Biochemist: The target is a glyoxalase/fosfomycin resistance/dioxygenase domain-containing protein from Enterococcus: MYQQLTANLMVDSIEETLVFYQEKLSFSLVASVPNDEGYLQFAIVEKDGLHLMFQERRNLIKEYPMLETSATKPGITLFIKVTDFDQLYQSLKSNVTLAADLHETFYGTKEFAILDNSGYVLTFAES

The starting antibody Fv, numbered sequentially along each chain, is: VH: QVQLQQPGADLVRPGVSVKLSCKASGYTFTEYFMNWVKQRPGQGLEWIGMINPSNGKARLSQKFKDKATLTVDKSSSTAYMQLSSPTSEDSAVYYCARLDVAYRIFDYWGQGTLVTVSA VL: DIVLTQSPASLTVSLGQRATISCRASKSLKHLKHNQLEWYQQKPGQPPKLLIYRASTLQSGIPARFSGSGSRTDFTLTINPVEADDVATYYCQQTVKLPYTFGGGTKLEIK

Modelled complex:
């Protein structure tokens, strides 16, 4: 029985990623693991029961060499259903880079998408 | 209102280990690393080490690796530093300070515990 | 270990004047786009109080007469104008690389 699915995103700097997710998206840090020099190699963040993981690029490639790359290149997008959609859009639209501005789906629900600090696309959708 | 509460003083006999406490309140204890800093009277500041409360793993400066042991109790939001085999060189104020891991800054400090190792 | 050298060791200024304190690092404190250099004020019997982080960013609640500048290895804390409440010892700290290290301190006095 599967119990939980959590995305683990490759990033160049977990510290800069935490600044973005904490300050722009109101996530909280749950756990982090520094390397021997004190820079973070892994972190878990949470908001409203939802979790994301971040792993520093070189550390992640050491664990999974098939992910080798010279730079972080986001290969997934995240789709996030939210309540209070209009309030979220108004708070974000001037403070982050939009990947897609506000639009309506053929179901009549609203979406918009942002870019995070590493270029990951996060789509927010009206519940 | 983030607070780091430390006892004000501790009188210690030479060779008898002492365990200093730092009780955290007003924030999520596991979100920040706890650091310990030594200051001898009239002297500067010296970083001892840090502990990650989420997994209990500590990093110590080389100078203190055989002198200090860092632990945490998550249920009481308390960090501890044990000084082994104290000598007069260990007489100092010991501060706890939390590290904001994203900015890498010590944004809140305890009031410090004055440890006096009697002759 | 990164050595931080503060100068002067002590400084006496008149009220309303400018005080300038130097911190020099044995290695660059720049990591990515930030210089990881902090400035602290410490009064007798009190813990250090964070004034400036990332070389030039003023901590919340700190008066604008405190400012920080510099990059890589050479950093300056400026207090202008100096007020009576500024009598303290000032420390720089680096947080670019473990072990974290502090400068030797600069004692500020008012004449």
């Amino acid at each position: 029985m599967y119990q939980q699915l959590t995305a683990n995103l490759m990033v160049d700097s977990i510290e800069e990623t935490l600044v973005f997710y904490q300050e722009k998206l109101s996530f909280s840090l749950v756990a982090s693991v520094p390397n021997d020099e004190g820079y973070l190699q892994f972190a878990i963040v949470e908001k409203d029961g939802l979790h994301l993981m971040f792993q520093e690029r070189r550390n992640l490639i050491k664990e999974y060499p098939m992910l080798e790359t010279s730079a972080t290149k986001p290969g997934i997008t995240l789709f996030i259903k939210v309540t209070d959609f209009d309030q979220l859009y108004q708070s974000l639209k001037s403070n982050v880079t939009l990947a897609a501005d506000l639009h309506e789906t053929f179901y009549g629900t609203k979406e918009f998408a942002i870019l995070d600090n590493s270029g990951y696309v996060l789509t927010f959708a009206e519940s | 209102q983030v607070q780091l509460q430390q006892p004000g003083a501790d009188l210690v006999r030479p060779g008898v280990s002492v365990k200093l406490s730092c009780k955290a309140s007003g924030y999520t204890f596991t979100e920040y690393f706890m650091n310990w800093v030594k200051q001898r009277p009239g002297q500067g500041l010296e970083w001892i080490g840090m502990i990650n409360p989420s997994n209990g793993k500590a990093r110590l400066s080389q100078k203190f690796k055989d002198k200090a042991t860092l632990t945490v109790d998550k249920s009481s939001s308390t960090a501890y530093m044990q000084l082994s085999s104290p000598t007069s060189e260990d007489s100092a104020v010991y501060y706890c300070a939390r590290l904001d891991v994203a900015y890498r800054i010590f944004d809140y400090w305890g009031q410090g515990t004055l440890v006096t190792v009697s002759a | 270990d990164i050595v931080l050298t503060q100068s002067p060791a002590s400084l006496t200024v008149s009220l309303g004047q400018r005080a300038t304190i130097s911190c020099r690092a044995s290695k660059s404190l720049k990591h990515l786009k930030h210089n990881q250099l902090e400035w602290y004020q410490q009064k007798p019997g009190q813990p250090p109080k964070l004034l400036i982080y990332r070389a030039s960013t003023l901590q919340s609640g700190i008066p604008a007469r405190f400012s920080g500048s510099g990059s890589r290895t050479d950093f300056t804390l400026t207090i202008n104008p100096v007020e009576a409440d500024d009598v303290a010892t000032y420390y720089c700290q680096q947080t670019v690389k473990l072990p974290y290290t502090f400068g030797g301190g600069t004692k500020l006095e008012i004449k």

Structural biologist: All structures and effects on binding discussed here are computed by a model, not measured.

Biochemist: The first trial changes heavy-chain serine 54 to alanine and valine 101 to phenylalanine. What happens?

Structural biologist: Ser54, in CDR-H2, grazes target Ser32, and Val101, in CDR-H3, rests against target Leu40. The pair is predicted to destabilize the complex strongly, leaving no reliable binding mode. The ring may be too bulky beside Leu40. The starting design remains the template.

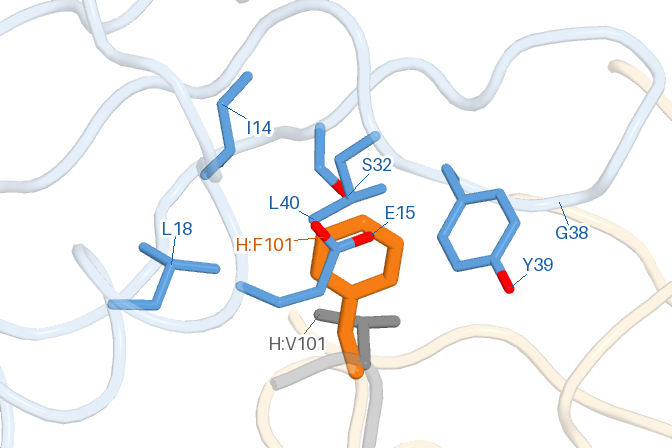
Heavy-chain valine 101 to phenylalanine, overlaid on the earlier pose near target Leu18 and Leu40, with the old side chain gray, the new orange and target residues blue. In every panel, a dashed line is a polar contact in that particular model; only those that persist from model to model count as bonds in the text.

Biochemist: What about heavy-chain serine 54 to valine with light-chain leucine 32 to lysine?

Structural biologist: Ser54 brushes target Ser32, as Leu32, in CDR-L1, does target Ser13. These substitutions are predicted to stabilize the complex and enter the template. Val54 packs against target Ala31 and Lys32 against Ser13, though heavy-chain Arg59 loses its hydrogen bond to target Pro34's backbone. Either closer fit could be responsible, and lysine may also suit the nearby acidic residues.

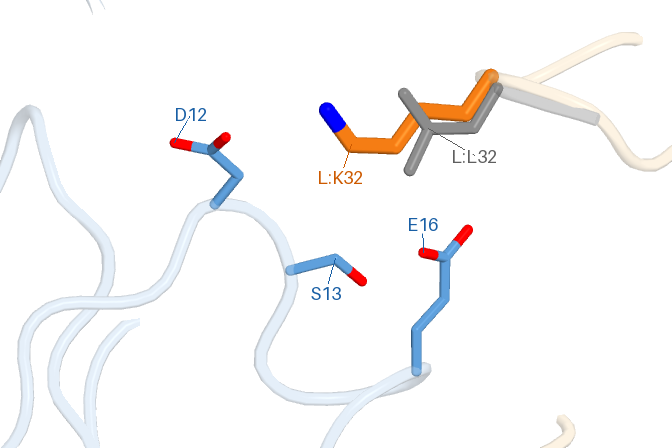
Light-chain leucine 32 to lysine beside target Asp12, Ser13 and Glu16.

Biochemist: And heavy-chain valine 101 to asparagine, tyrosine 103 to phenylalanine and arginine 104 to aspartate?

Structural biologist: On the target, Val101 touches Leu40, Tyr103 lies against Val19 and hydrogen-bonds to Glu23, and Arg104 contacts Tyr39 and hydrogen-bonds to the Gly38 backbone. The prediction is severe destabilization, with no dependable pose. Lost hydrophobic packing, a missing hydroxyl or a negative charge near target Glu15 could each contribute.

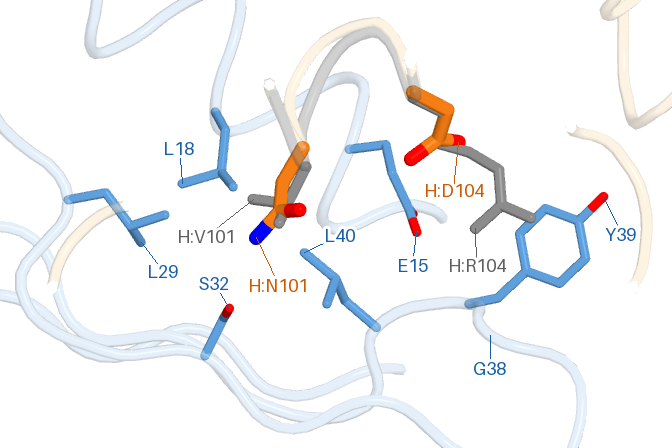
Heavy-chain valine 101 to asparagine and arginine 104 to aspartate, overlaid on the earlier pose near target Glu15, Tyr39 and Leu40.

Biochemist: How about heavy-chain alanine 102 to valine and arginine 104 to tyrosine?

Structural biologist: Ala102 sits against target Leu18, while Arg104 holds the loop at Gly38 and Tyr39. This is predicted to destabilize the complex. Val102 keeps Leu18, and Tyr104 keeps arginine's partners while adding hydrogen bonds to target Glu15 and the Leu40 backbone. Elsewhere, however, packing against target Ser13, Val19 and Leu40 is lost, suggesting that local gains disturb the wider fit.

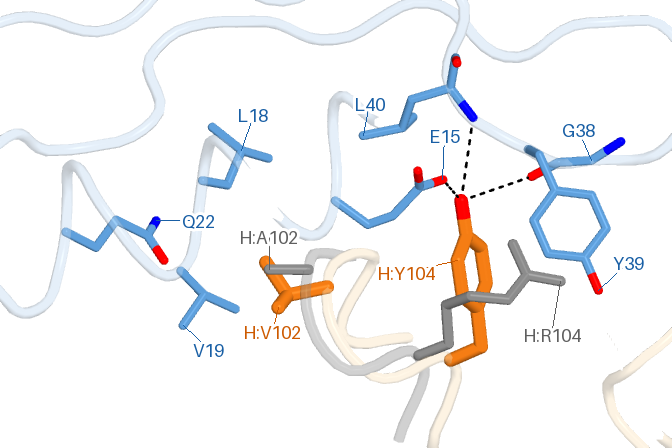
Heavy-chain arginine 104 to tyrosine and alanine 102 to valine near target Glu15, Leu18 and Tyr39.

Biochemist: Take heavy-chain tyrosine 103 to asparagine, with light-chain lysine 32 to valine and valine 96 to aspartate.

Structural biologist: Tyr103 spans target Val19 and Glu23, Lys32 meets Ser13, and the backbone of Val96, in CDR-L3, hydrogen-bonds to Tyr39. Marked destabilization is predicted. Asp96 hydrogen-bonds to Tyr39, but Val32 has no lasting contact and Asn103 only skims Val19. Asparagine is probably too short to reach Glu23.

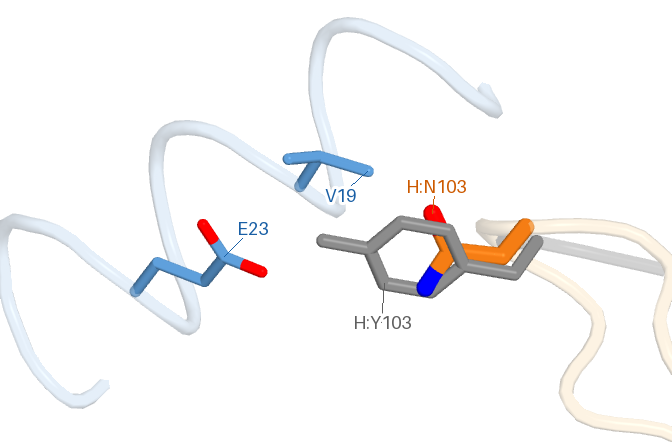
Heavy-chain tyrosine 103 to asparagine beside target Val19 and Glu23.

Biochemist: What comes of heavy-chain tyrosine 103 to histidine and arginine 104 to glutamine, plus light-chain lysine 97 to tyrosine?

Structural biologist: Tyr103 engages the target's helix, Arg104 its Gly38 and Tyr39, and Lys97 lightly touches its Glu37 and Tyr39. The complex is predicted to be greatly destabilized, and its arrangement is uncertain. Removing positive charges facing an acidic surface is one plausible cause.

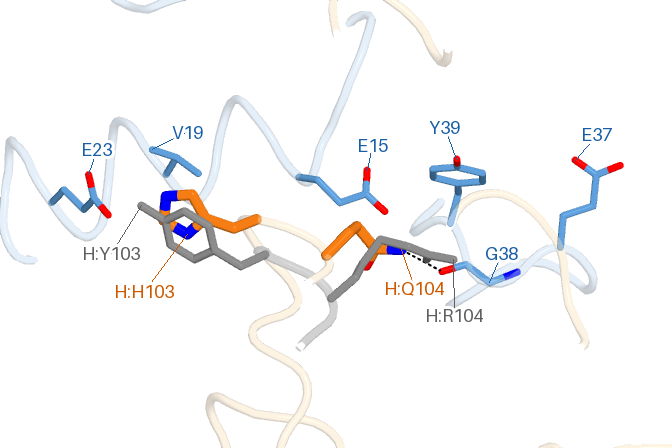
Heavy-chain arginine 104 to glutamine and tyrosine 103 to histidine near target Glu15, Val19, Glu23 and Tyr39.

Biochemist: And heavy-chain phenylalanine 33 to tyrosine with tyrosine 103 to arginine?

Structural biologist: Phe33, in CDR-H1, lies against target Pro34 and Leu40, and Tyr103 against Val19, bonding to Glu23. Together the substitutions are predicted to destabilize the complex. Arg103 keeps Val19 and forms a salt bridge with Glu23. Tyr33 trades its packing for a hydrogen bond to target Ser32, and heavy-chain Val101 loses Leu40. The polar gains apparently cannot repay the lost hydrophobic contact.

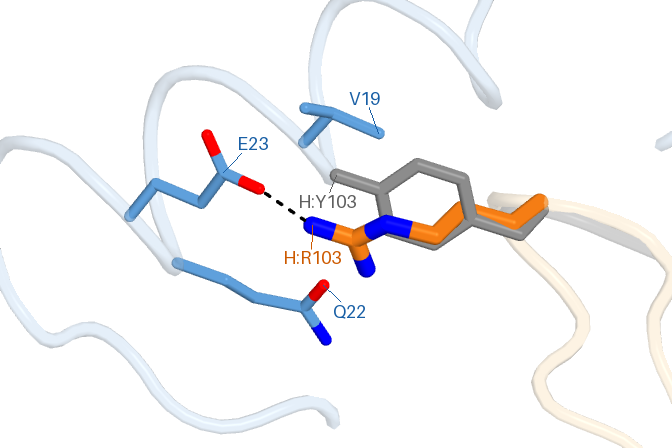
Heavy-chain tyrosine 103 to arginine beside target Val19, Gln22 and Glu23.

Biochemist: What of heavy-chain tyrosine 103 to phenylalanine with light-chain lysine 33 to arginine?

Structural biologist: Tyr103's hydroxyl bonds to target Glu23, while Lys33 just reaches target Glu16. Conservative as they look, the changes are predicted to destabilize the complex sharply, and no trustworthy pose emerges. The missing hydroxyl is a suspect, but the arginine is not ruled out.

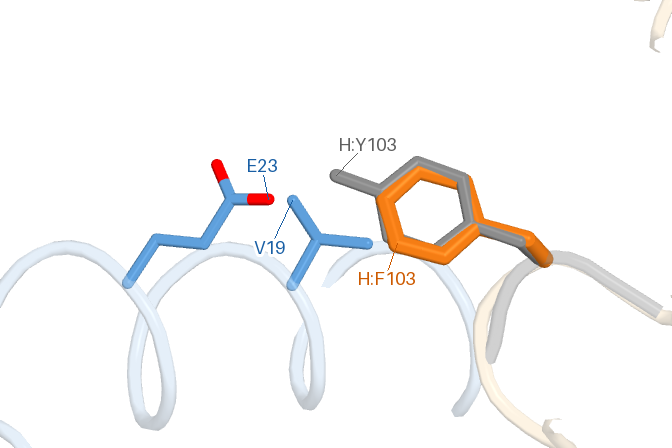
Heavy-chain tyrosine 103 to phenylalanine beside target Val19 and Glu23.

Biochemist: Suppose heavy-chain tyrosine 103 and arginine 104 both go to phenylalanine.

Structural biologist: They hydrogen-bond to target Glu23 and the Gly38 backbone, respectively. A large destabilization is predicted, without a credible binding mode. Phenylalanine's side chain can supply neither bond, which may explain it.

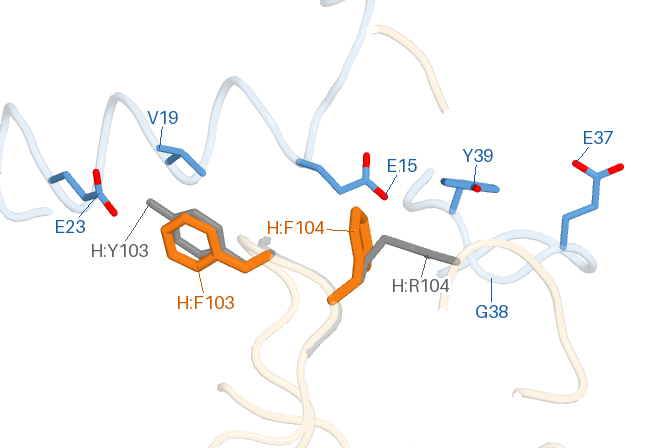
Heavy-chain arginine 104 and tyrosine 103 to phenylalanine, overlaid on the earlier pose near target Glu23, Gly38 and Tyr39.

Biochemist: How do heavy-chain phenylalanine 33 to leucine and light-chain leucine 98 to phenylalanine fare?

Structural biologist: Phe33 covers target Pro34 and Leu40, and Leu98 lies along target Glu37 and Gly38. The pair is predicted to stabilize the complex, so this becomes the template. Phe98 extends the contact to target Asp36, whereas Leu33 only grazes Ser32 and Pro34, and light-chain Lys32 loosens from Ser13. The broader ring may outweigh those losses, though neither substitution is tested alone.

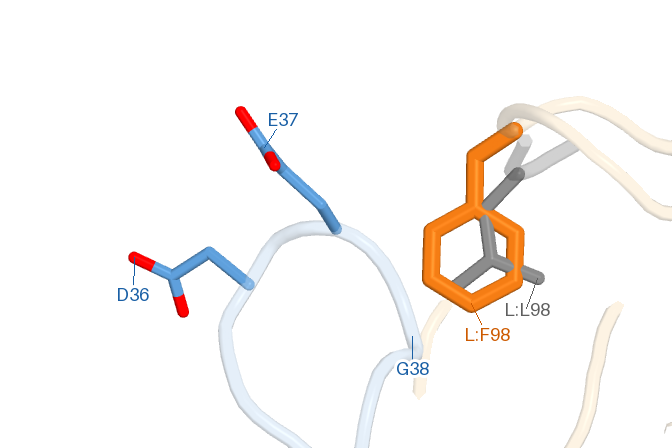
Light-chain leucine 98 to phenylalanine beside target Asp36, Glu37 and Gly38.

Biochemist: Then light-chain lysine 32 to histidine and phenylalanine 98 to glycine?

Structural biologist: Lys32 now brushes target Asp12 and Ser13, and Phe98 covers Asp36 through Gly38. These are predicted to destabilize the complex badly, leaving the antibody's placement unresolved. Glycine offers no side chain to pack and probably makes CDR-L3 more flexible.

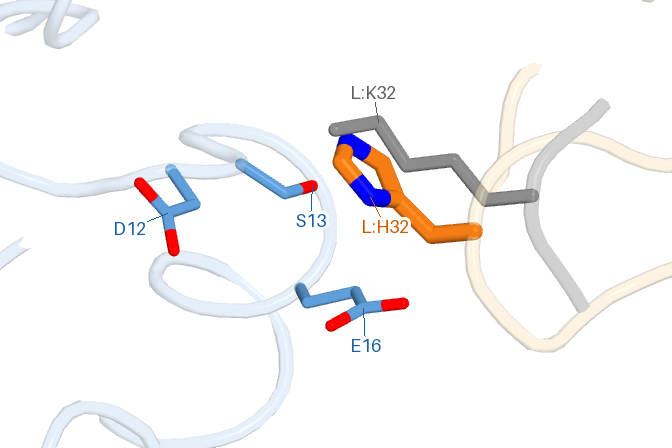
Light-chain lysine 32 to histidine near target Asp12, Ser13 and Glu16.

Biochemist: And heavy-chain arginine 104 to tyrosine with light-chain phenylalanine 98 to tyrosine?

Structural biologist: Both contact the target's loop, Arg104 at Gly38 and Tyr39, Phe98 from Asp36 to Gly38. Strong destabilization is predicted, with no convincing pose. Tyr104 made good contacts earlier in a variant that also lost ground, so arginine's charge may matter, though the new hydroxyl at 98 could contribute.

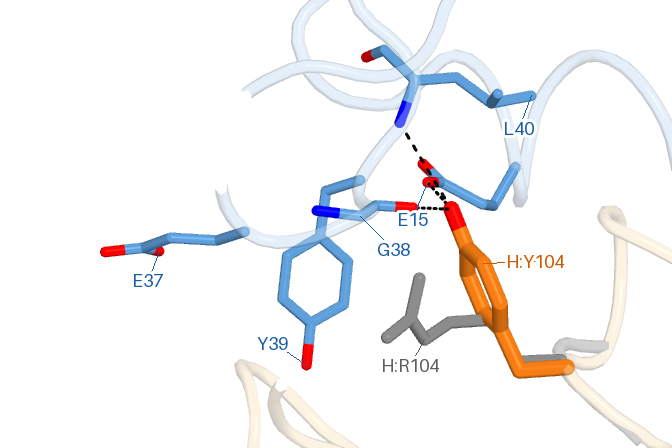
Heavy-chain arginine 104 to tyrosine near target Glu15, Gly38 and Tyr39.

Biochemist: What about heavy-chain tyrosine 103 to tryptophan and light-chain histidine 31 to leucine?

Structural biologist: Tyr103 bridges target Val19 and Glu23, and His31 leans on target Tyr39. The trial is predicted to destabilize the complex substantially, and yields no reliable structure. Tryptophan may place its donor poorly for Glu23, while leucine removes a ring from beside Tyr39.

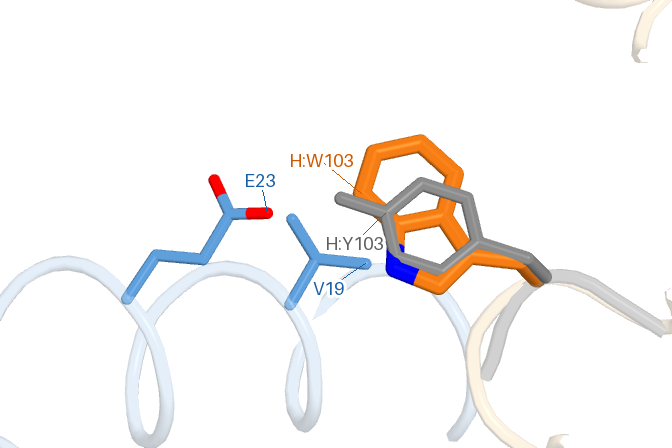
Heavy-chain tyrosine 103 to tryptophan beside target Val19 and Glu23.

Biochemist: Consider heavy-chain tyrosine 103 to arginine, with light-chain histidine 34 and phenylalanine 98 both to asparagine.

Structural biologist: Tyr103 meets target Val19 and Glu23, His34 has no persistent target contact, and Phe98 covers Asp36 through Gly38. The model predicts heavy destabilization and cannot settle on a pose. Losing both large aromatic surfaces is a likely cause.

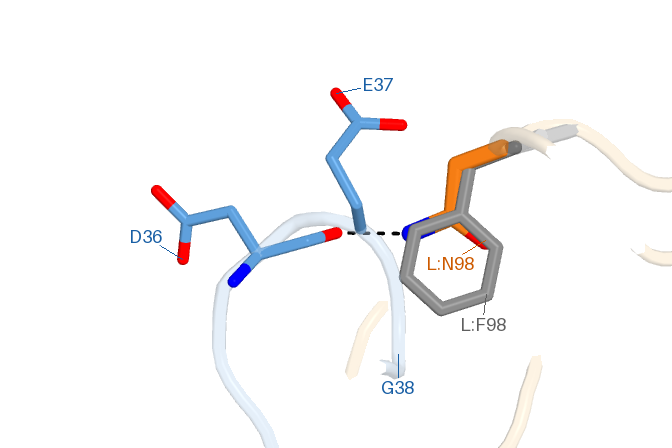
Light-chain phenylalanine 98 to asparagine beside target Asp36, Glu37 and Gly38.

Biochemist: And heavy-chain tyrosine 103 to lysine with light-chain lysine 33 to arginine?

Structural biologist: Tyr103 has its usual target partners, Val19 and Glu23, and Lys33 is marginally in touch with Glu16. The complex is predicted to be strongly destabilized. Yet both new residues form salt bridges, Lys103 with Glu23 and Arg33 with Glu16. The Val19 packing is gone, and charge pairs, which must compete with water, may be poor compensation.

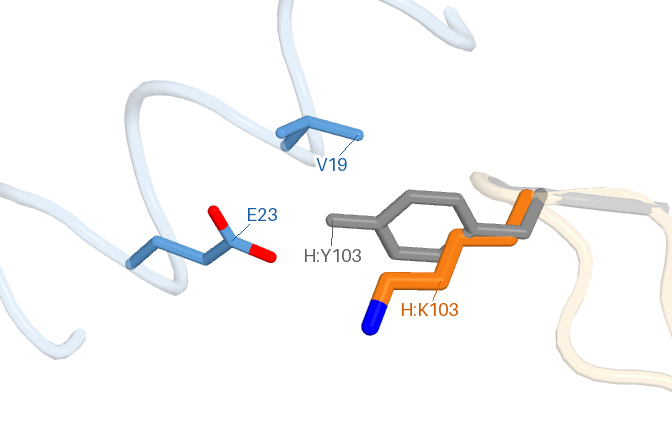
Heavy-chain lysine in place of tyrosine 103, beside target Val19 and Glu23.

Biochemist: What happens with heavy-chain leucine 33 to phenylalanine, plus light-chain valine 96 to histidine and phenylalanine 98 to leucine?

Structural biologist: Leu33 skims target Ser32 and Pro34, Val96 bonds to Tyr39 through its backbone, and Phe98 covers Asp36 through Gly38. This combination is predicted to stabilize the complex and is kept. Phe33 regains Pro34 and Leu40, and Leu98 packs against Glu37 and Gly38, with a backbone-to-backbone hydrogen bond to Glu37. His96 retains the backbone bond while its ring packs against and hydrogen-bonds to Tyr39. Since positions 33 and 98 revert, only His96 separates this design from the second trial's, so histidine appears responsible for the gain over that template.

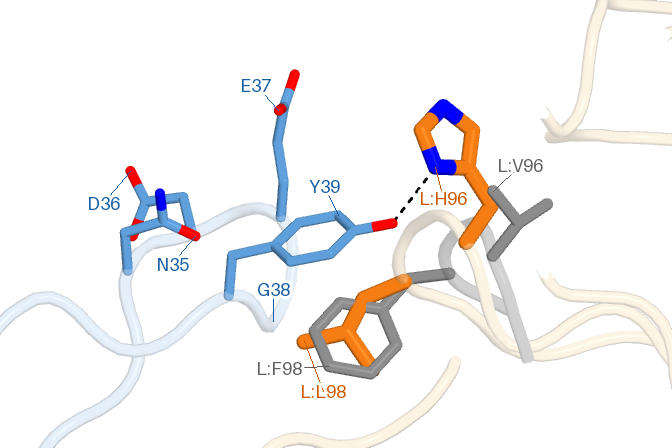
Light-chain phenylalanine 98 to leucine and valine 96 to histidine beside target Glu37, Gly38 and Tyr39.

Biochemist: Which design is best overall?

Structural biologist: That last one, with a confidently modelled interface and a predicted complex far more stable than at the start. It carries heavy-chain serine 54 to valine, light-chain leucine 32 to lysine and light-chain valine 96 to histidine: VH: QVQLQQPGADLVRPGVSVKLSCKASGYTFTEYFMNWVKQRPGQGLEWIGMINPVNGKARLSQKFKDKATLTVDKSSSTAYMQLSSPTSEDSAVYYCARLDVAYRIFDYWGQGTLVTVSA VL: DIVLTQSPASLTVSLGQRATISCRASKSLKHKKHNQLEWYQQKPGQPPKLLIYRASTLQSGIPARFSGSGSRTDFTLTINPVEADDVATYYCQQTHKLPYTFGGGTKLEIK

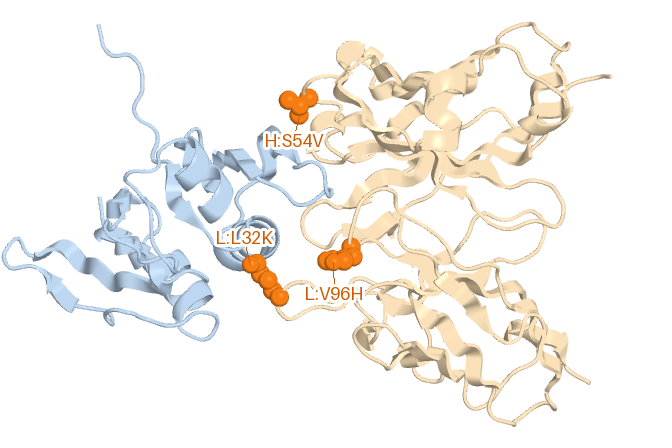
The whole final complex, with the target pale blue, the antibody pale orange and side chains that differ from the start as orange spheres.

Biochemist: So what does this target want from a binder?

Structural biologist: The predictions favor gripping its helix and neighboring loop together. On the heavy chain, that means Tyr103, with a ring for target Val19 and a hydroxyl for Glu23, and Arg104, long and positive, for Glu15, Gly38 and Tyr39. Compact hydrophobic residues suit positions 54, 101 and 102, facing target Ala31, Leu40 and Leu18, while Phe33 covers Pro34 and Leu40.

On the light chain, they favor histidines at 31 and 96 around target Tyr39, lysine at 32 beside Ser13, and leucine or phenylalanine at 98 against Glu37 and Gly38. The acidic loop also suits positive partners, with heavy-chain Arg59 pairing with target Asp36 and light-chain Lys97 with Glu37.

The predictions argue against tiny or polar residues at light-chain 98, and against trading hydrophobic packing for salt bridges. Every variant altering heavy-chain Val101, Tyr103 or Arg104 fares worse, so although those substitutions always come with others, these residues look best left in place.